Student: How can a binder hold on to a site where greasy side chains sit among charged ones and backbone groups that need hydrogen bonds? The target is an ASCH domain protein, and the binder is a 72-residue minibinder.

Target: MRIDASVPLAWSFGDSPALADELLELTLRGEKTAMASALWEFEIDGDPLPQPGELAIVLDGAGAPRALIRTTEVEIVPFEDVSPEHAALEGEGDRSLDYWRAEHERAWRGSLEHTPYDFDTKMPVVCERFELLSPLSC

Starting binder: GIISKKRALELYEEYLDEIIKAVENSKKKKKRKNTDKEDIEDILVEKISDNIVIVIFHFKDGSMSTLEVDLN

Structure prediction before any mutation:
């Protein structure tokens, strides 16, 4: 029997409690299997990038743990090069690239406010794929 | 489940040094260090494959630690 200890990353999706609940539900239904983060936010916060194999816990809008996931792929590409396939895997809206671009531009303009960075179509985006290992009981 | 909450607490105590090291090596800034078993609010046990069980310790301050148990 082998045992490994870790501190999992834990976060909620989106930028509001309502969006967090919505995107969590997509994850629990298997409709959301990818996410995207601005690379610059990792640099600002001093956080290491996610790596394949790492566990994470997705929180609902109230901060309760609801899903255990594992990162399967990580790719960094400019915003303008994010693929329609990735956008579809994020499960948002009509699953189109246009919806994905509009929503993420809105969100990143907000989150980069008061940082040295501004939204730019060439900004590096950390695209992650993940698998749901288990829902977590409430 | 396949690991009872009593057994999970025994594993927590047995592997506490590893949990403390994982907390100290945690990548989060300004993290609260919480390894006190009395502060455990909930224990979640999830079998994710035939041989792998994840034990999650959820603390009162919202922080979490895990043990990945390979039963082989």
């Amino acid at each position: 029997m082998r045992i490994d200890a870790s501190v999992p990353l834990a976060w909620s999706f989106g930028d509001s409690p309502a969006l967090a609940d919505e995107l969590l539900e997509l994850t629990l239904r298997g409709e959301k299997t990818a996410m995207a983060s601005a690379l610059w936010e990792f640099e600002i916060d001093g956080d290491p990038l996610p790596q394949p194999g790492e566990l994470a816990i997705v929180l609902d809008g109230a901060g309760a743990p609801r899903a255990l996931i594992r990162t399967t792929e990580v790719e960094i590409v400019p915003f303008e090069d994010v693929s329609p396939e990735h956008a579809a895997l994020e499960g948002e809206g009509d699953r189109s690239l246009d919806y994905w671009r509009a929503e993420h531009e809105r969100a990143w303009r907000g989150s980069l406010e008061h940082t040295p960075y501004d939204f730019d179509t060439k900004m590096p985006v950390v695209c992650e794929r993940f698998e749901l290992l288990s829902p977590l009981s409430c | 489940g396949i690991i009872s909450k009593k057994r999970a607490l025994e594993l927590y105590e047995e592997y506490l040094d590893e949990i403390i090291k994982a907390v100290e090596n945690s990548k989060k800034k300004k993290k609260r260090k919480n390894t006190d078993k009395e502060d455990i609010e909930d224990i979640l046990v999830e079998k994710i494959s035939d041989n792998i069980v994840i034990v999650i310790f959820h603390f009162k301050d919202g922080s979490m630690s895990t043990l990945e148990v390979d039963l082989n």

Tutor: In the starting model, the binder's third strand pairs with the target's N-terminal strand, while its helix, a loop and its other strands meet the surrounding surface. All structures and binding effects here are computed, not measured.

Student: How does V23L affect the favourability of binding?

Tutor: It is predicted to go down. V23, on the binder's helix, rests against target V7, and with leucine there is no reliable bound model. The longer side chain may not fit, though that is only an inference.

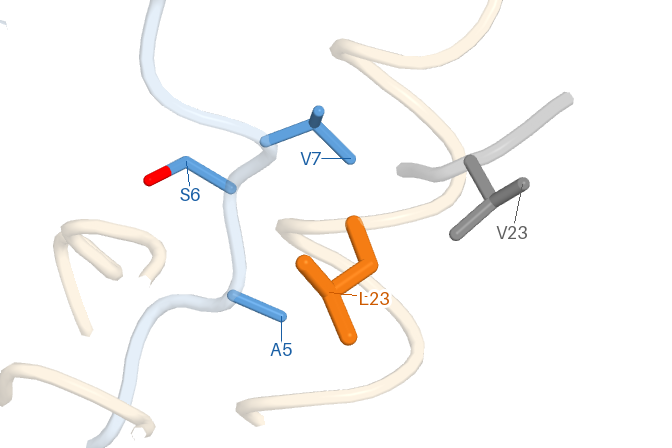
V23L is overlaid on the earlier pose near target A5, S6 and V7, with the old side chain gray, the new one orange and target residues blue. Only one of the repeated predictions is pictured each time, with dashes for its possible hydrogen bonds; the text counts only contacts that most of the models share.

Student: Does D70N favour or disfavour binding?

Tutor: It strongly disfavours predicted binding. Binder D70, in the third strand, lies against target R2 and pairs with its backbone, whereas the variant cannot be placed with confidence. Losing a negative charge beside arginine may matter in this starting design.

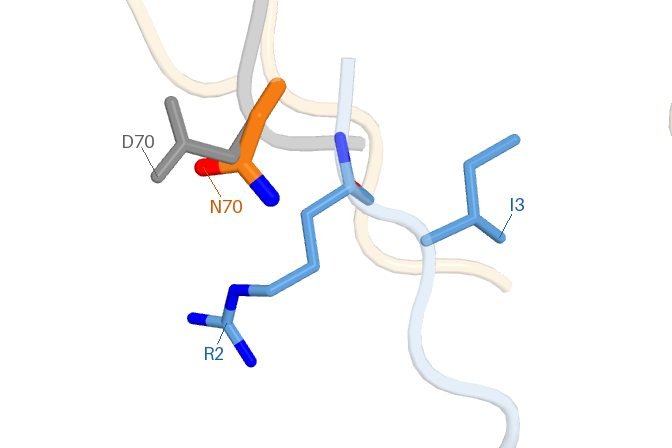
D70N is overlaid on the earlier pose beside target R2 and I3.

Student: Would Y15D make the binder better?

Tutor: Probably not; it looks far worse. Y15, on the binder's helix, covers target I3, and the variant has no convincing pose. A short, charged aspartate is presumably a poor substitute for an aromatic ring against a hydrocarbon side chain.

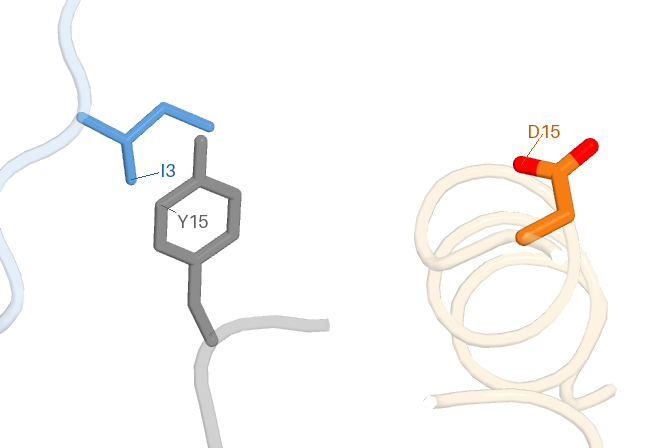
Y15D is overlaid on the earlier pose beside target I3.

Student: Does E46H give a better or a worse binder?

Tutor: A worse one, by prediction. Binder E46, in the first strand, hydrogen-bonds to target S134 and leans on L136. Histidine may be unable to reproduce that bond's geometry, but its complex is too uncertain to tell.

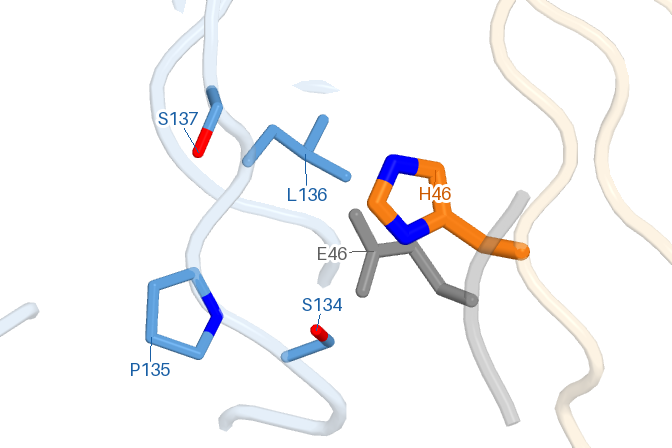
E46H is shown with target S134, P135, L136 and S137.

Student: Is the K28Y variant stronger or weaker than the starting design?

Tutor: Stronger, in the model, and it becomes the current lead. In the binder's loop, K28 touches target L9. Tyrosine keeps that contact and adds target P48, while binder K30 comes to rest on target D45. A broad ring plausibly spans leucine and proline better than a flexible, charged lysine does.

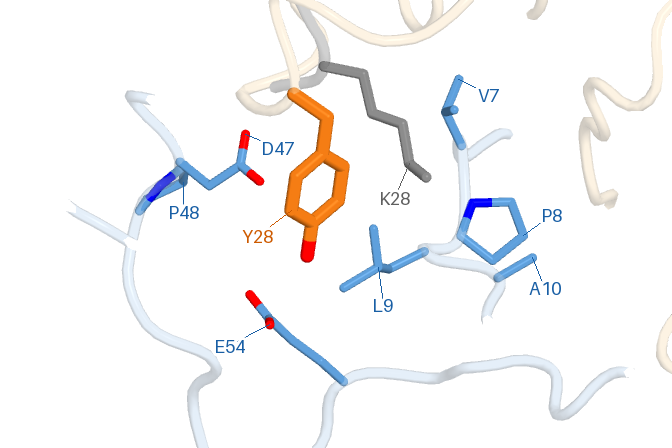
K28Y is shown with target residues including L9, D47 and P48.

Student: With Y28 in place, what does D70N do to the favourability of binding?

Tutor: It is predicted to stay about the same, so the lead keeps D70. Asparagine gives up a salt bridge to target R2 but retains the packing and backbone pairing, and binder L11 slips off target I3. Since this swap is so damaging in the starting design, the improved loop may make the interface more forgiving.

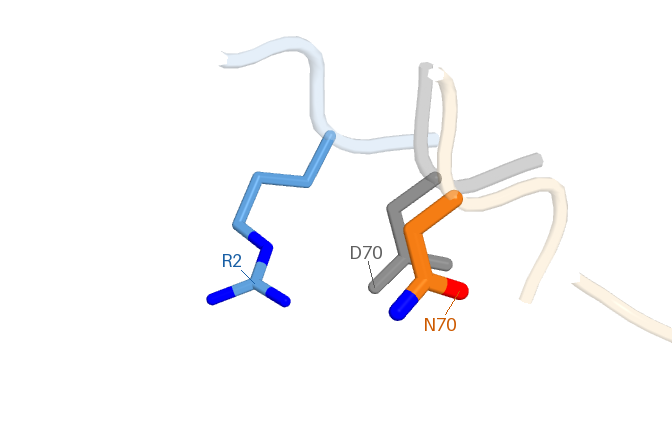
D70N is shown beside target R2.

Student: Comment on whether S65L favours or disfavours binding.

Tutor: It favours computed binding and is carried forward. S65, in the binder's third strand, only grazes target S6, V7 and P8, whereas leucine settles against V7. Binder M64 also gains target P8, although binder A22 and V23 lose target S6 and V7, respectively. The benefit probably comes from giving that valine a larger nonpolar partner on the strand.

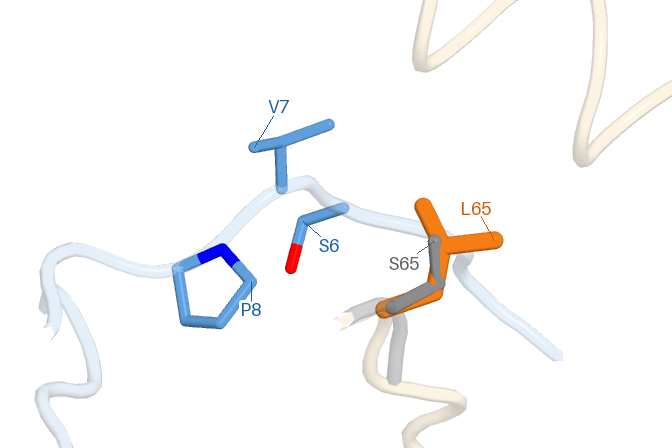
S65L is shown with target S6, V7 and P8.

Student: Would A22E improve on the current lead?

Tutor: Probably not; it looks worse. A22, on the binder's helix, sits against target A5, and glutamate touches both A5 and S6. The extra contact does not explain the decline, but pulling a carboxylate away from water into a space suited to a methyl group could.

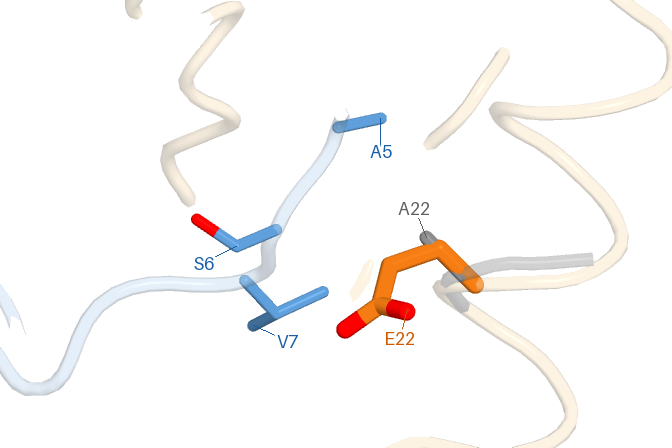
A22E is shown with target A5, S6 and V7.

Student: Can you assess whether E18I makes a better or a worse binder?

Tutor: Neither; it is expected to stay comparable and is not kept. E18, on the binder's helix, just brushes target A5, and isoleucine just brushes I3 and A5. Elsewhere, binder I54 loses target L55. A hydrophobic side chain apparently adds little when it stays this far from its partners.

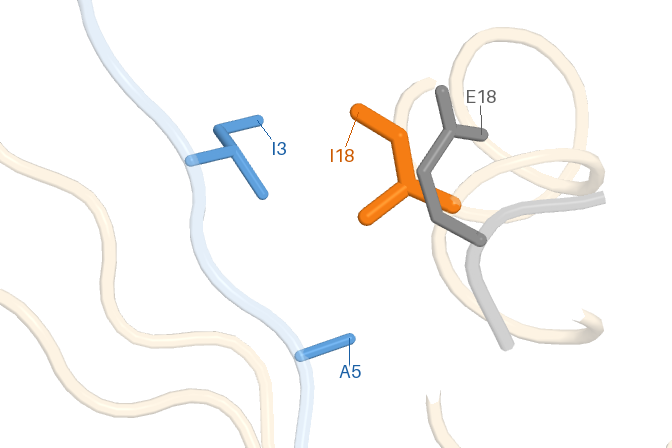
E18I is shown with target I3 and A5.

Student: Which describes L71S, stronger than the current lead or weaker?

Tutor: Neither; its modelled binding is equivalent, and the lead stays. Near the binder's C-terminus, leucine and serine alike hardly reach target M1, which may be why the choice matters little. Binder D70 loses its packing against target R2 without evident cost.

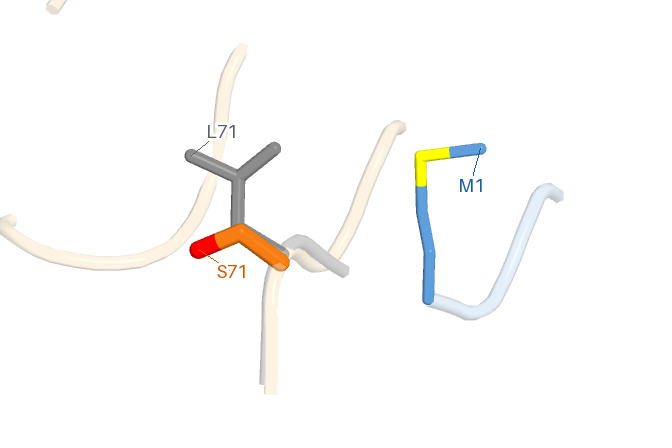
L71S is shown beside target M1.

Student: How does binding favourability respond to L11K?

Tutor: It falls sharply in the prediction. L11, on the binder's helix, nestles against target I3, and the lysine variant yields no trustworthy complex. As with Y15D, the likely trouble is a charge replacing nonpolar cover for that isoleucine.

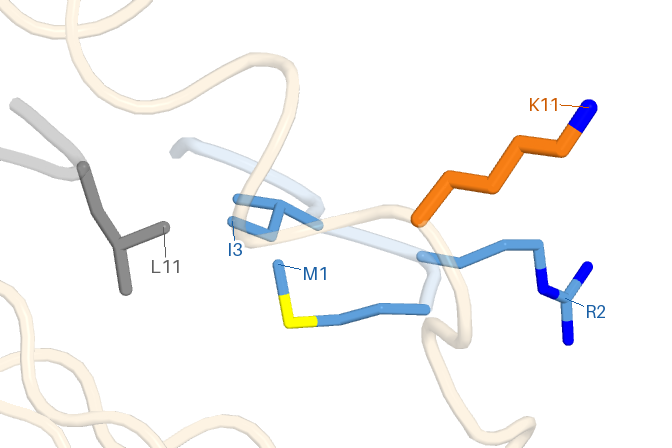
L11K is overlaid on the earlier pose near target M1, R2 and I3.

Student: Does M64I work for or against binding?

Tutor: Heavily against it, as computed. M64, in the binder's third strand, reaches target P8, I57 and P65. Isoleucine keeps only I57, and binder K27 loses its hydrogen bond to the backbone of target L49. Flexible methionine may adapt to this patch better than a side chain branched next to the backbone.

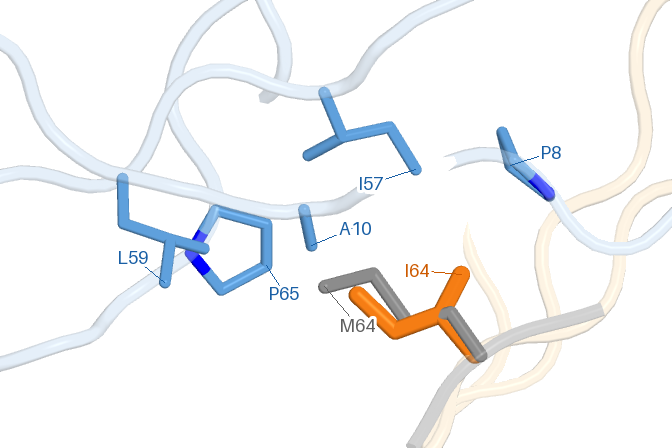
M64I is shown with target P8, A10, I57, L59 and P65.

Student: Would R32P make the binder better?

Tutor: Probably, yes, and by a large margin, so it becomes the current lead. R32, in the binder's loop, has no lasting target contact, but proline lies against target V7. Binder Y28 also gains target V7 and P8, plus a hydrogen bond to the backbone of A10.

In exchange, binder K27 loses its salt bridge to target E54 and its hydrogen bond to the L49 backbone, and binder K30 loses one to the target's D45 backbone. Proline restricts the chain, so it may hold the loop in a shape that seats the tyrosine better.

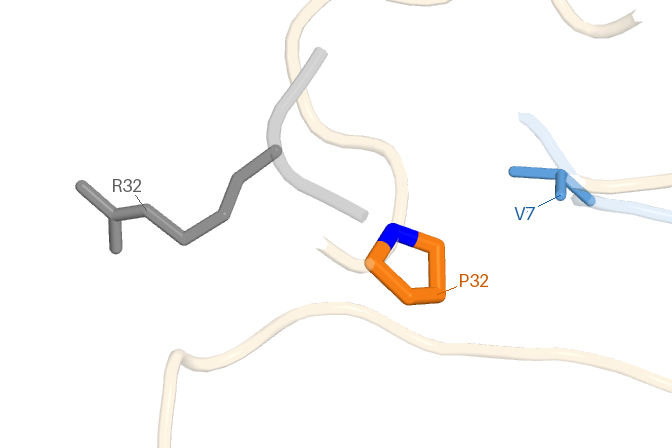
R32P is shown beside target V7, with the old binder overlaid on the new pose.

Student: On this lead, does M64I give a better or a worse binder?

Tutor: A worse one, the prediction says. Here binder M64 touches only target I57, while isoleucine reaches P8, I57 and P65, so lost local contacts cannot explain both results. However, binder T66 loses target L55, and binder E68 loses its salt bridge to target R70. In both backgrounds, the branched side chain may disturb the fit elsewhere.

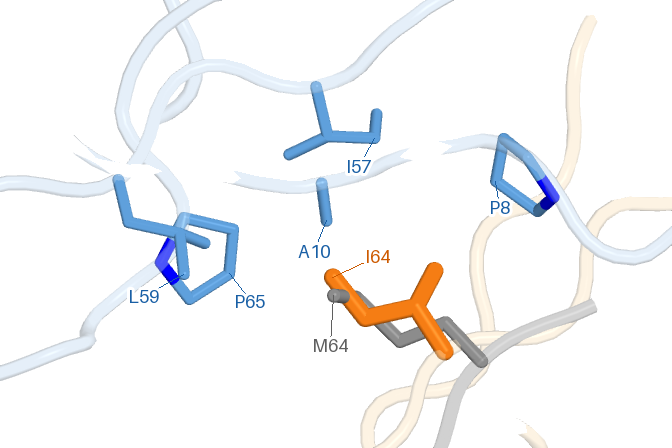
M64I is shown among target P8, A10, I57, L59 and P65.

Student: With P32 present, is the L71S variant stronger or weaker?

Tutor: Neither; it is predicted to bind about equally and is not kept. Both side chains only skim target M1. Binder N72 loses its backbone hydrogen bond with M1, which suggests that this end of the strand pairing can fray at little cost.

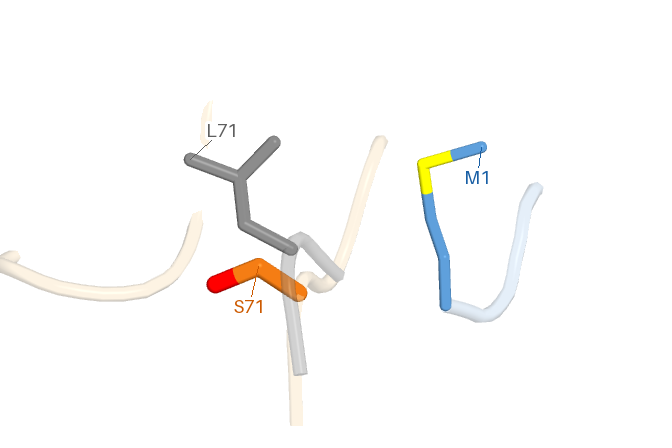
L71S is shown next to target M1.

Student: What does L67R do to the favourability of binding?

Tutor: It is predicted to drop steeply. L67, in the binder's third strand, fits against target I3 and A5, and arginine leaves no dependable pose. Burying a long, charged side chain against that nonpolar pair is probably too costly.

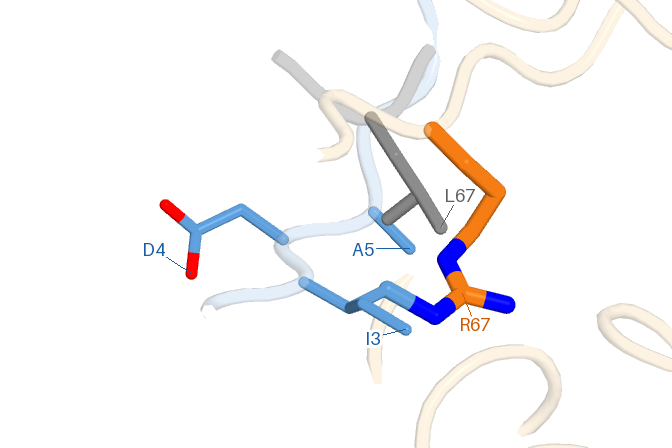
L67R is shown with target I3, D4 and A5.

Student: Which design is best overall?

Tutor: The K28Y/R32P/S65L variant, which has a confidently modelled interface and is predicted to bind far better than the start.

Its sequence: GIISKKRALELYEEYLDEIIKAVENSKYKKKPKNTDKEDIEDILVEKISDNIVIVIFHFKDGSMLTLEVDLN

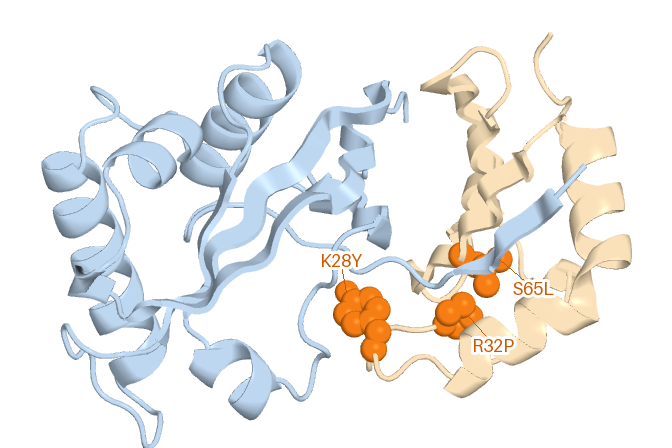
The whole final complex shows the target in pale blue and the binder in pale orange, with the K28Y/R32P/S65L side chains as orange spheres.

Student: So what does this target want from a binder?

Tutor: The predictions favour a paired strand with nonpolar cover beside it. Binder T66, E68 and D70 bond to the backbone of target S6, D4 and R2, while binder L11, Y15 and L67 surround target I3. In the binder's loop, they favour tyrosine at 28 and proline at 32, which meet the target's V7 to A10 stretch. Elsewhere on the binder, they prefer leucine at 65, flexible methionine at 64, compact residues at 22 and 23, and glutamate at 46 to hydrogen-bond with target S134.

They disfavour the charged swaps at binder positions 11, 15, 22 and 67, along with leucine at 23, histidine at 46 and isoleucine at 64. Aspartate is the safer choice at 70, though its importance depends on the background. The swaps at 18 and 71 change little, so hydrophobic side chains look most useful where they can sit snugly against the target.